# Designing a minibinder against the pseudopilin GspG

The target is GspG, the major pseudopilin of the type II secretion system, from Gammaproteobacteria.

Target sequence: LASLVVPNLLGSKEKADRQKAISDIVALENALDMYRLDNGRYPTTEQGLEALIQQPANMADSRNYRTGGYIKRLPKDPWGNDYQYLSPGE

Starting binder: DDNIKVKVEEIEGVYYIEFKNKKVRLELFIGPNGVLVLLSSLSNDKPPKSFIVPVSKKMKEEIIRFAKELKKRLEELQ

In silico complex, binder last:
């Protein structure tokens, strides 16, 4: 399925890199959705994706935060860097 | 050639949108609840910068609508 969603506009290496990134965002989206269901909103840009690993210190209401977080490990992008995170509404 | 070219494609509910001119490429991969943004310089060999943005279904629809309209308007200039 992942290979079917990447447009045929890309070369072989670019296609493989983008397929990994799509797989990563699917996992991160699932974790972000679970975070939102528990906590009423997505993490802020300042809280970042780290909020999916451990409870942020600056949460206004932490009572519903899931013990153990929402994802076991934050993936790196295909180029070895951390994904940057931007929360709409900030 | 400084004009922005726009591509919009959909495969099985995932939308790919590309904005590109001679110097930069901006790619949006729009999934169910979020967007992956890749920003590339076409003037060097550096890897893209990657961003994850959670977006609502409404915002996703607005982004797609905007890209389609922009593509149409740019084609009218030719």
């Amino acid at each position: 399925l992942a290979s079917l969603v990447v447009p045929n506009l890309l070369g072989s290496k670019e296609k493989a890199d983008r397929q990994k990134a799509i797989s990563d965002i699917v996992a991160l989206e699932n974790a972000l959705d679970m975070y939102r269901l528990d906590n009423g909103r997505y993490p802020t840009t300042e809280q970042g994706l780290e909020a999916l690993i451990q409870q942020p210190a600056n949460m206004a209401d932490s009572r519903n935060y899931r013990t153990g977080g929402y994802i076991k490990r934050l993936p790196k992008d295909p180029w070895g860097n951390d994904y940057q995170y931007l929360s709409p509404g900030e | 050639d400084d004009n922005i070219k726009v591509k919009v494609e959909e495969i099985e509910g995932v939308y790919y949108i590309e904005f590109k001119n001679k110097k930069v490429r901006l790619e949006l991969f729009i999934g169910p609840n979020g967007v992956l943004v890749l920003l590339s310089s076409l003037s060097n060999d550096k890897p893209p910068k990657s961003f994850i943005v959670p977006v609502s279904k409404k915002m996703k629809e607005e982004i797609i609508r905007f890209a389609k309209e922009l593509k149409k308007r740019l084609e009218e200039l030719q």

All structures and binding effects here are computed, not measured.

## 1. Positions 33, 36 and 54

Problem: Gain, loss or no change from mutating the starting binder N to H at position 33, L to I at 36 and P to I at 54?

Solution: A predicted gain, making this variant the current lead. Unlike proline, binder I54 has a backbone NH, and it hydrogen-bonds to the backbone of target L86, extending the pairing between the two proteins' strands. Binder I36 trades target A21 for D24, while binder H33 keeps a backbone hydrogen bond to target E29 but loses D33. The longer pairing plausibly helps, though no mutation is tested alone.

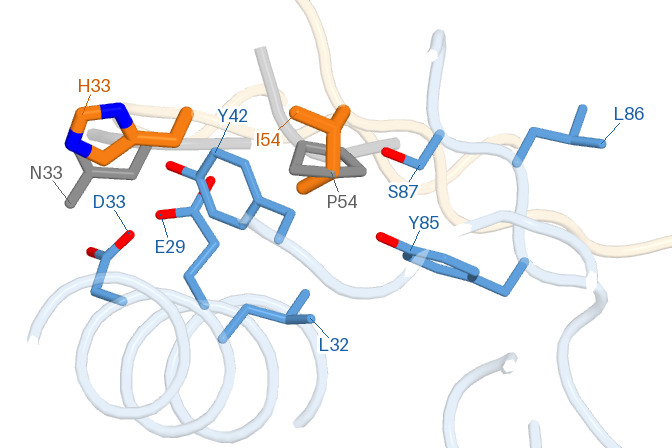
P to I at 54 and N to H at 33 near target E29, Y85 and L86, with old side chains gray, new ones orange and target residues blue. Only one of the repeated predictions is pictured each time, with dashes for its possible hydrogen bonds; only those that persist from model to model count as bonds in the text.

## 2. Position 29

Problem: Were the binder to carry F to W at position 29, how would it fare against the current lead?

Solution: Far worse, by prediction. Binder F29 rests against R18, A21 and I22 on the target's helix. Tryptophan loses A21, and the salt bridge from binder E9 to target R18 gives way to one from binder E27. The larger ring may fit this surface poorly.

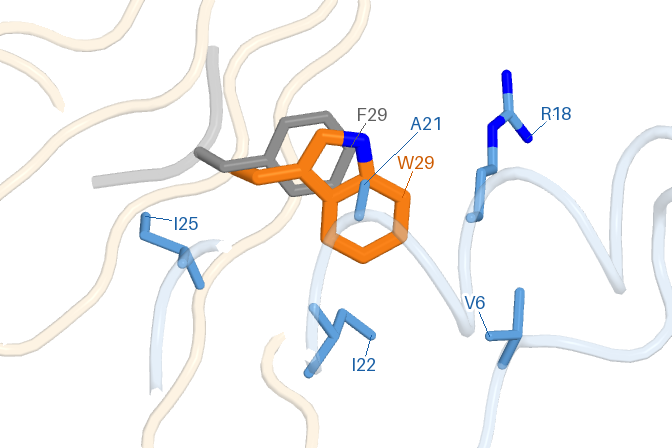
F to W at 29 beside target R18, A21 and I22.

## 3. Positions 25, 29 and 53

Problem: Is a colleague right that R to Q at position 25, F to W at 29 and V to S at 53 weaken predicted binding?

Solution: Yes, the variant is predicted to trail the current lead. Neutral Q25 gives up the binder's salt bridge to target E14, while binder S53 adds a hydrogen bond to the backbone of target L86. Tryptophan keeps all of phenylalanine's partners this time, so the lost A21 contact may not fully explain the previous result.

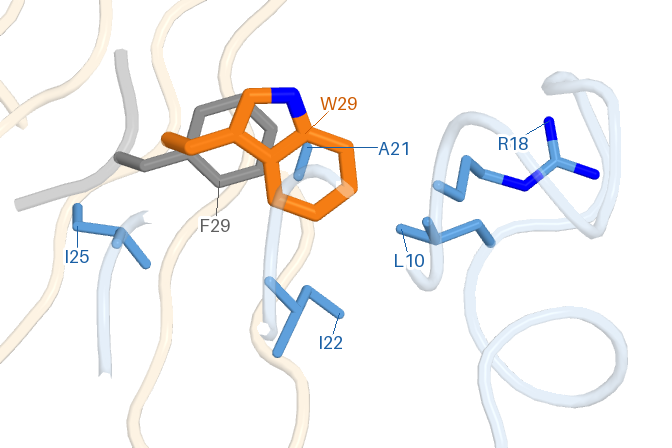
F to W at 29 with target R18, A21, I22 and I25.

## 4. Position 36

Problem: Is I to N at position 36 affinity-enhancing, affinity-reducing or neutral?

Solution: Strongly affinity-reducing in the prediction, which yields no reliable bound arrangement. In the current lead, binder I36 nestles against target D24, I25 and Y83. Burying a polar amide in this largely greasy spot is probably costly.

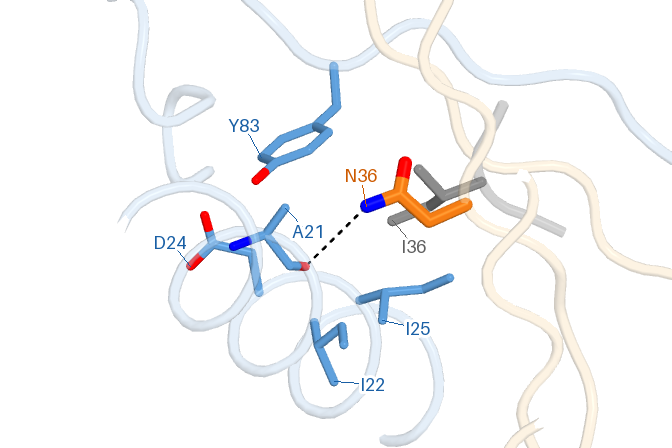
I to N at 36 near target D24, I25 and Y83.

## 5. Position 31

Problem: What happens to binding with G to S at position 31?

Solution: It is predicted to go down. Binder G31 only grazes target I25 and E29, and serine grazes just I25. Elsewhere, binder R25 loses its salt bridge to target E14, and binder F29 loses target I22. Serine seems to add no useful packing, though the local contacts do not explain the drop.

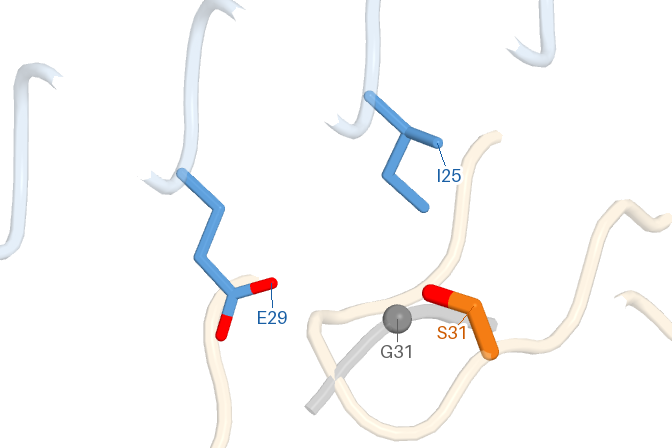
G to S at 31 beside target I25 and E29.

## 6. Position 29

Problem: What is the predicted binding consequence of F to V at position 29?

Solution: Decline. Of the target residues under binder F29, valine reaches only I22, leaving R18 and A21, and the binder shifts on the target. With tryptophan also faring poorly, phenylalanine looks well sized for this patch.

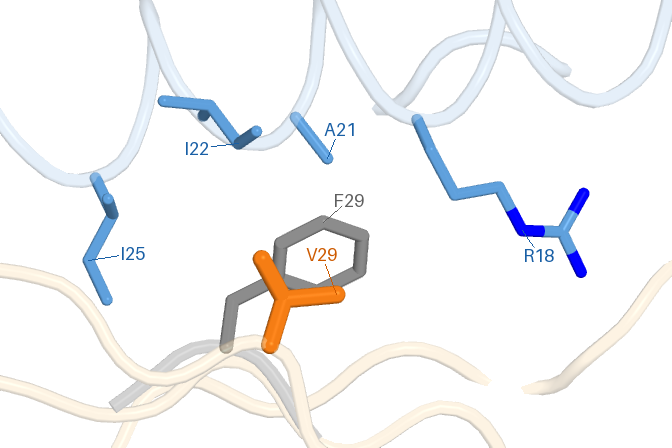
F to V at 29 with target R18, A21 and I22.

## 7. Positions 38, 52 and 53

Problem: Gain, loss or no change from L to H at position 38, I to L at 52 and V to L at 53?

Solution: A large predicted loss. Binder L38 lies against target P78 and W79, whereas the more polar histidine keeps only W79. Binder L52 loses target I25 but preserves the strand pairing, and binder L53 still touches target L86. Poorer nonpolar packing at 38 is one possible cause, but this variant cannot separate the mutations.

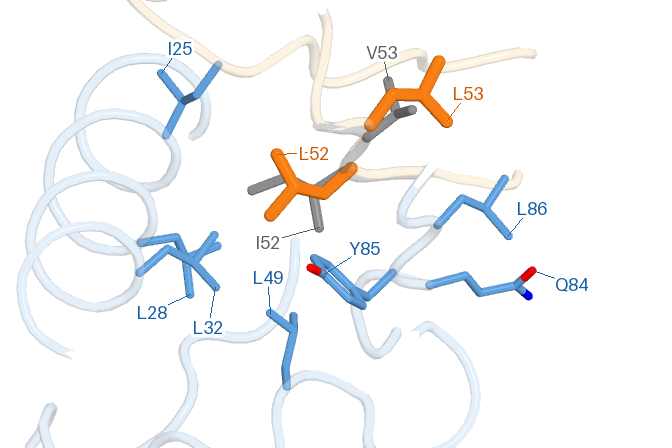
I to L at 52 and V to L at 53 near target L28, Y85 and L86.

## 8. Position 51

Problem: How would a binder with F to M at position 51 fare against the current lead?

Solution: Likely worse. Methionine keeps phenylalanine's contact with target Q84 and adds L86, but binder L38 loses target P78 and binder I52 loses target I25. A rigid ring may seat this strand better than a flexible chain, although the contacts leave the cause unclear.

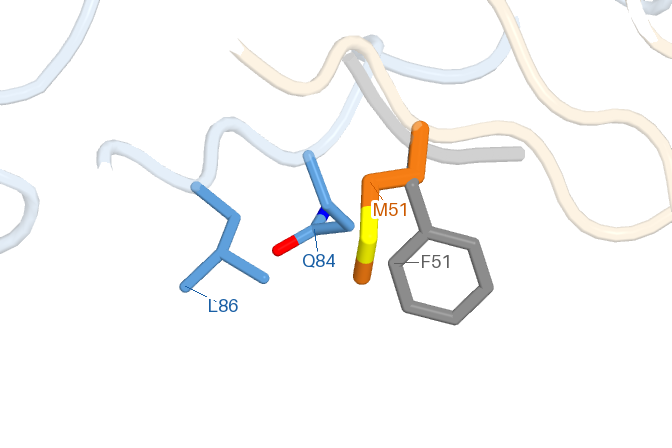
F to M at 51 beside target Q84 and L86.

## 9. Position 36

Problem: A colleague thinks I to F at position 36 weakens binding. Does the prediction agree?

Solution: Yes, and by a wide margin. Binder F36 keeps target I25 and Y83 and swaps D24 for A21, but the whole binder shifts, and its V14 leaves target I25. Together with the asparagine result, this suggests that the site needs a side chain both nonpolar and moderate in size.

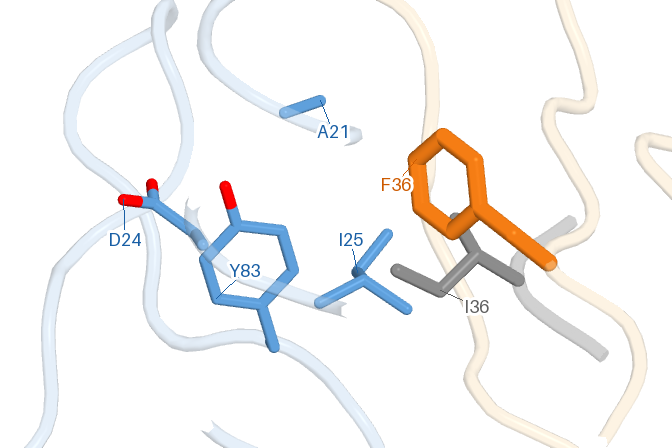
I to F at 36 among target A21, D24, I25 and Y83.

## 10. Positions 9, 52 and 54

Problem: How would you classify E to R at position 9, I to L at 52 and I to V at 54: enhancing, reducing or neutral?

Solution: Affinity-reducing, as modelled. Reversing the charge at binder position 9 removes its salt bridge to target R18, although binder E27 forms one instead. Binder L52 loses target L28, L49 and Y85 while picking up E29, and binder V54 keeps isoleucine's contacts. Either the charge reversal or the altered packing could contribute.

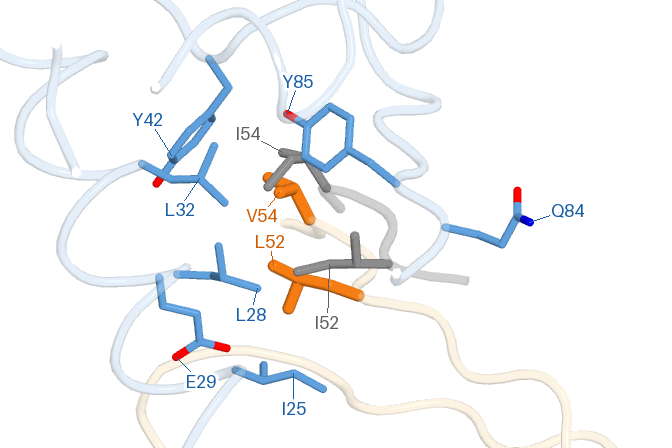
I to L at 52 and I to V at 54 near target L28, Y42 and Y85.

## 11. Position 52

Problem: What happens to binding with I to L at position 52 alone?

Solution: It likely goes up, and this variant becomes the current lead. Binder L52 retains target L28 and Y85 and the backbone hydrogen bonds to Q84 and L86, while letting go of I25 and L49. Those contacts do not explain the gain; perhaps leucine's shape fits more comfortably. The losses in variants 7 and 10 therefore probably stem from the accompanying mutations, or from the combinations.

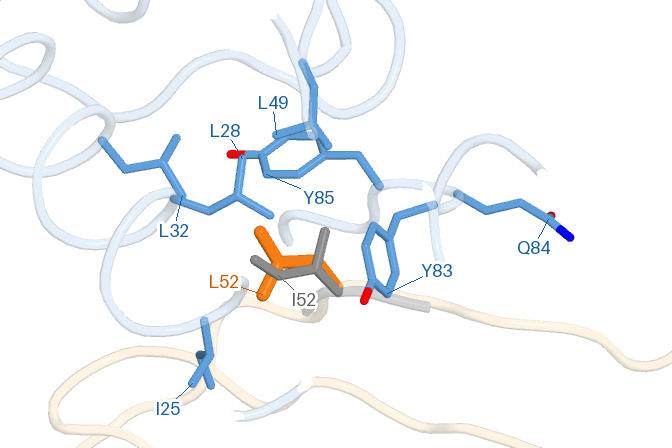
I to L at 52 with target I25, L28, L49 and Y85.

## 12. Positions 29, 68 and 77

Problem: What verdict describes the predicted effect on binding of F to V at position 29, K to E at 68 and L to Q at 77?

Solution: Decline. Binder V29 again holds target I22 but misses R18 and A21. Positions 68 and 77, on the binder's helix, make no lasting target contact before or after. Valine is the likeliest cause, since it also hurts alone in variant 6.

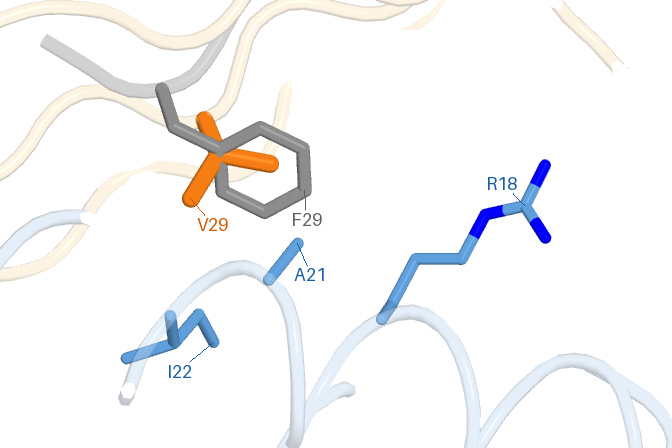
F to V at 29 beside target R18, A21 and I22.

## 13. Position 39

Problem: Gain, loss or no change from L to P at position 39?

Solution: Essentially no predicted change, so the current lead keeps L39. Both leucine and proline merely brush target W79. Proline often disrupts strands, but it appears tolerated at this fringe of the interface.

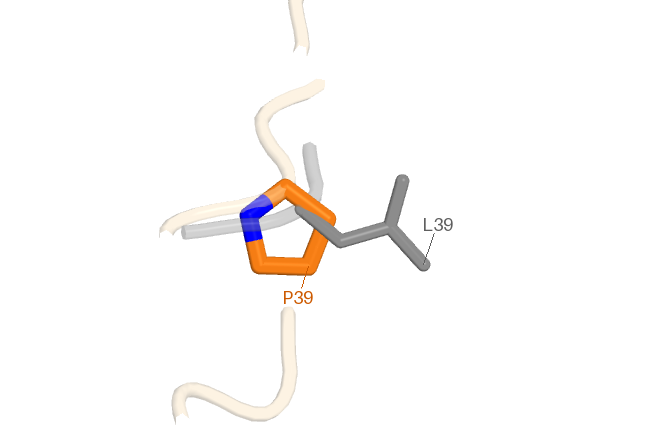
L to P at 39, with no target residue near enough to draw.

## 14. Positions 38, 39 and 52

Problem: Were the binder to carry L to P at position 38, L to Y at 39 and L to H at 52, how would it compare with the current lead?

Solution: Far worse in the prediction, with no dependable binding position. Binder L38 normally covers target P78 and W79, and binder L52 meets target L28 and Y85. Proline may distort the strand, and histidine brings polarity to a hydrophobic site. Neither effect can be separated from the other, or from tyrosine at 39.

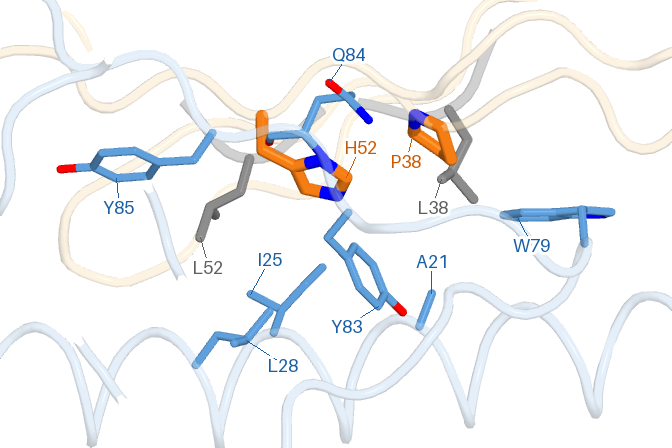
L to H at 52 and L to P at 38 near target L28, W79 and Y85.

## 15. Position 32

Problem: Is it true, as a colleague thinks, that P to N at position 32 weakens predicted binding?

Solution: No, it is predicted to bind more strongly and becomes the current lead. In this binder loop, P32 hardly reaches target E29, whereas N32 forms a backbone hydrogen bond to it. Replacing proline frees a backbone NH, which plausibly accounts for the gain.

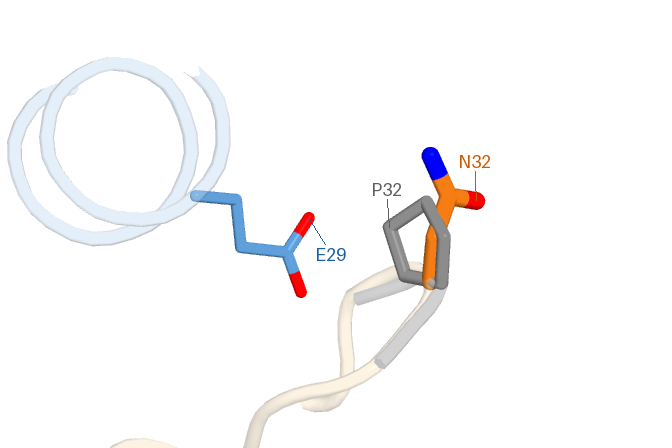
P to N at 32 beside target E29.

## 16. Positions 31, 34 and 35

Problem: Are G to K at position 31, G to V at 34 and V to M at 35 together enhancing, reducing or neutral?

Solution: Affinity-enhancing, by prediction, and all three are carried forward. Binder K31 lies along target I25, V26 and E29, reaching surface that serine could not. Binder V34 trades glycine's backbone hydrogen bond to target E29 for packing against I25, E29 and L32. Binder M35, like valine, only skims target I25. Fuller coverage of the helix may outweigh the loss of binder E9's salt bridge to target R18, but no mutation earns individual credit.

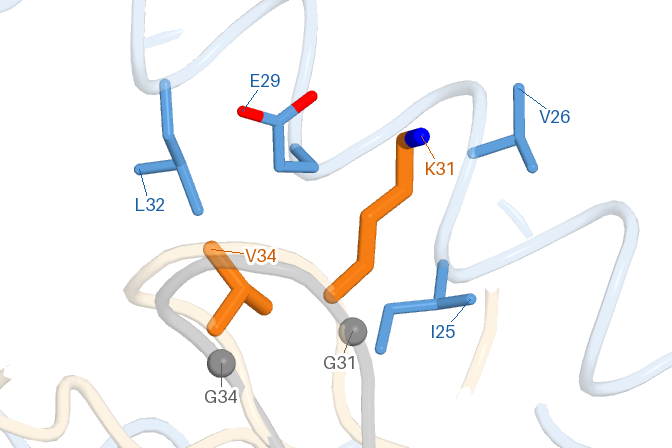
G to V at 34 and G to K at 31 against target I25, V26, E29 and L32.

## What GspG wants from a binder

Variant 16 is the best design overall, with a confidently modelled interface and far better predicted binding than the start. It carries K31, N32, H33, V34, M35, I36, L52 and I54.

Final binder: DDNIKVKVEEIEGVYYIEFKNKKVRLELFIKNHVMIVLLSSLSNDKPPKSFLVIVSKKMKEEIIRFAKELKKRLEELQ

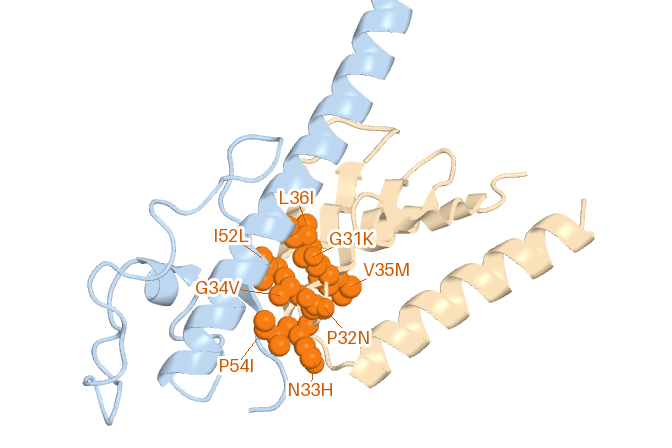
The final complex, with the target pale blue, the binder pale orange and side chains that differ from the start as orange spheres.

The predictions favor a binder strand, positions 50 to 54, that pairs with the backbone of target Q84 and L86. Along it they favor phenylalanine at 51, leucine at 52 against target L28 and Y85, and isoleucine at 54 against target Y42 and Y85.

On the target's helix, they favor well-sized nonpolar side chains: binder F29 over target R18, A21 and I22, and binder I36 against target I25 and neighboring Y83. Around target E29, the best design offers a hydrogen bond from N32 and packing from K31 and V34. It also retains L38 against target P78 and W79, and R25 opposite target E14.

The predictions discourage tryptophan or valine at binder position 29, asparagine or phenylalanine at 36, serine at 31 and methionine at 51. Histidine at 38 or 52 and proline at 38 are also suspect, though they appear only alongside other mutations.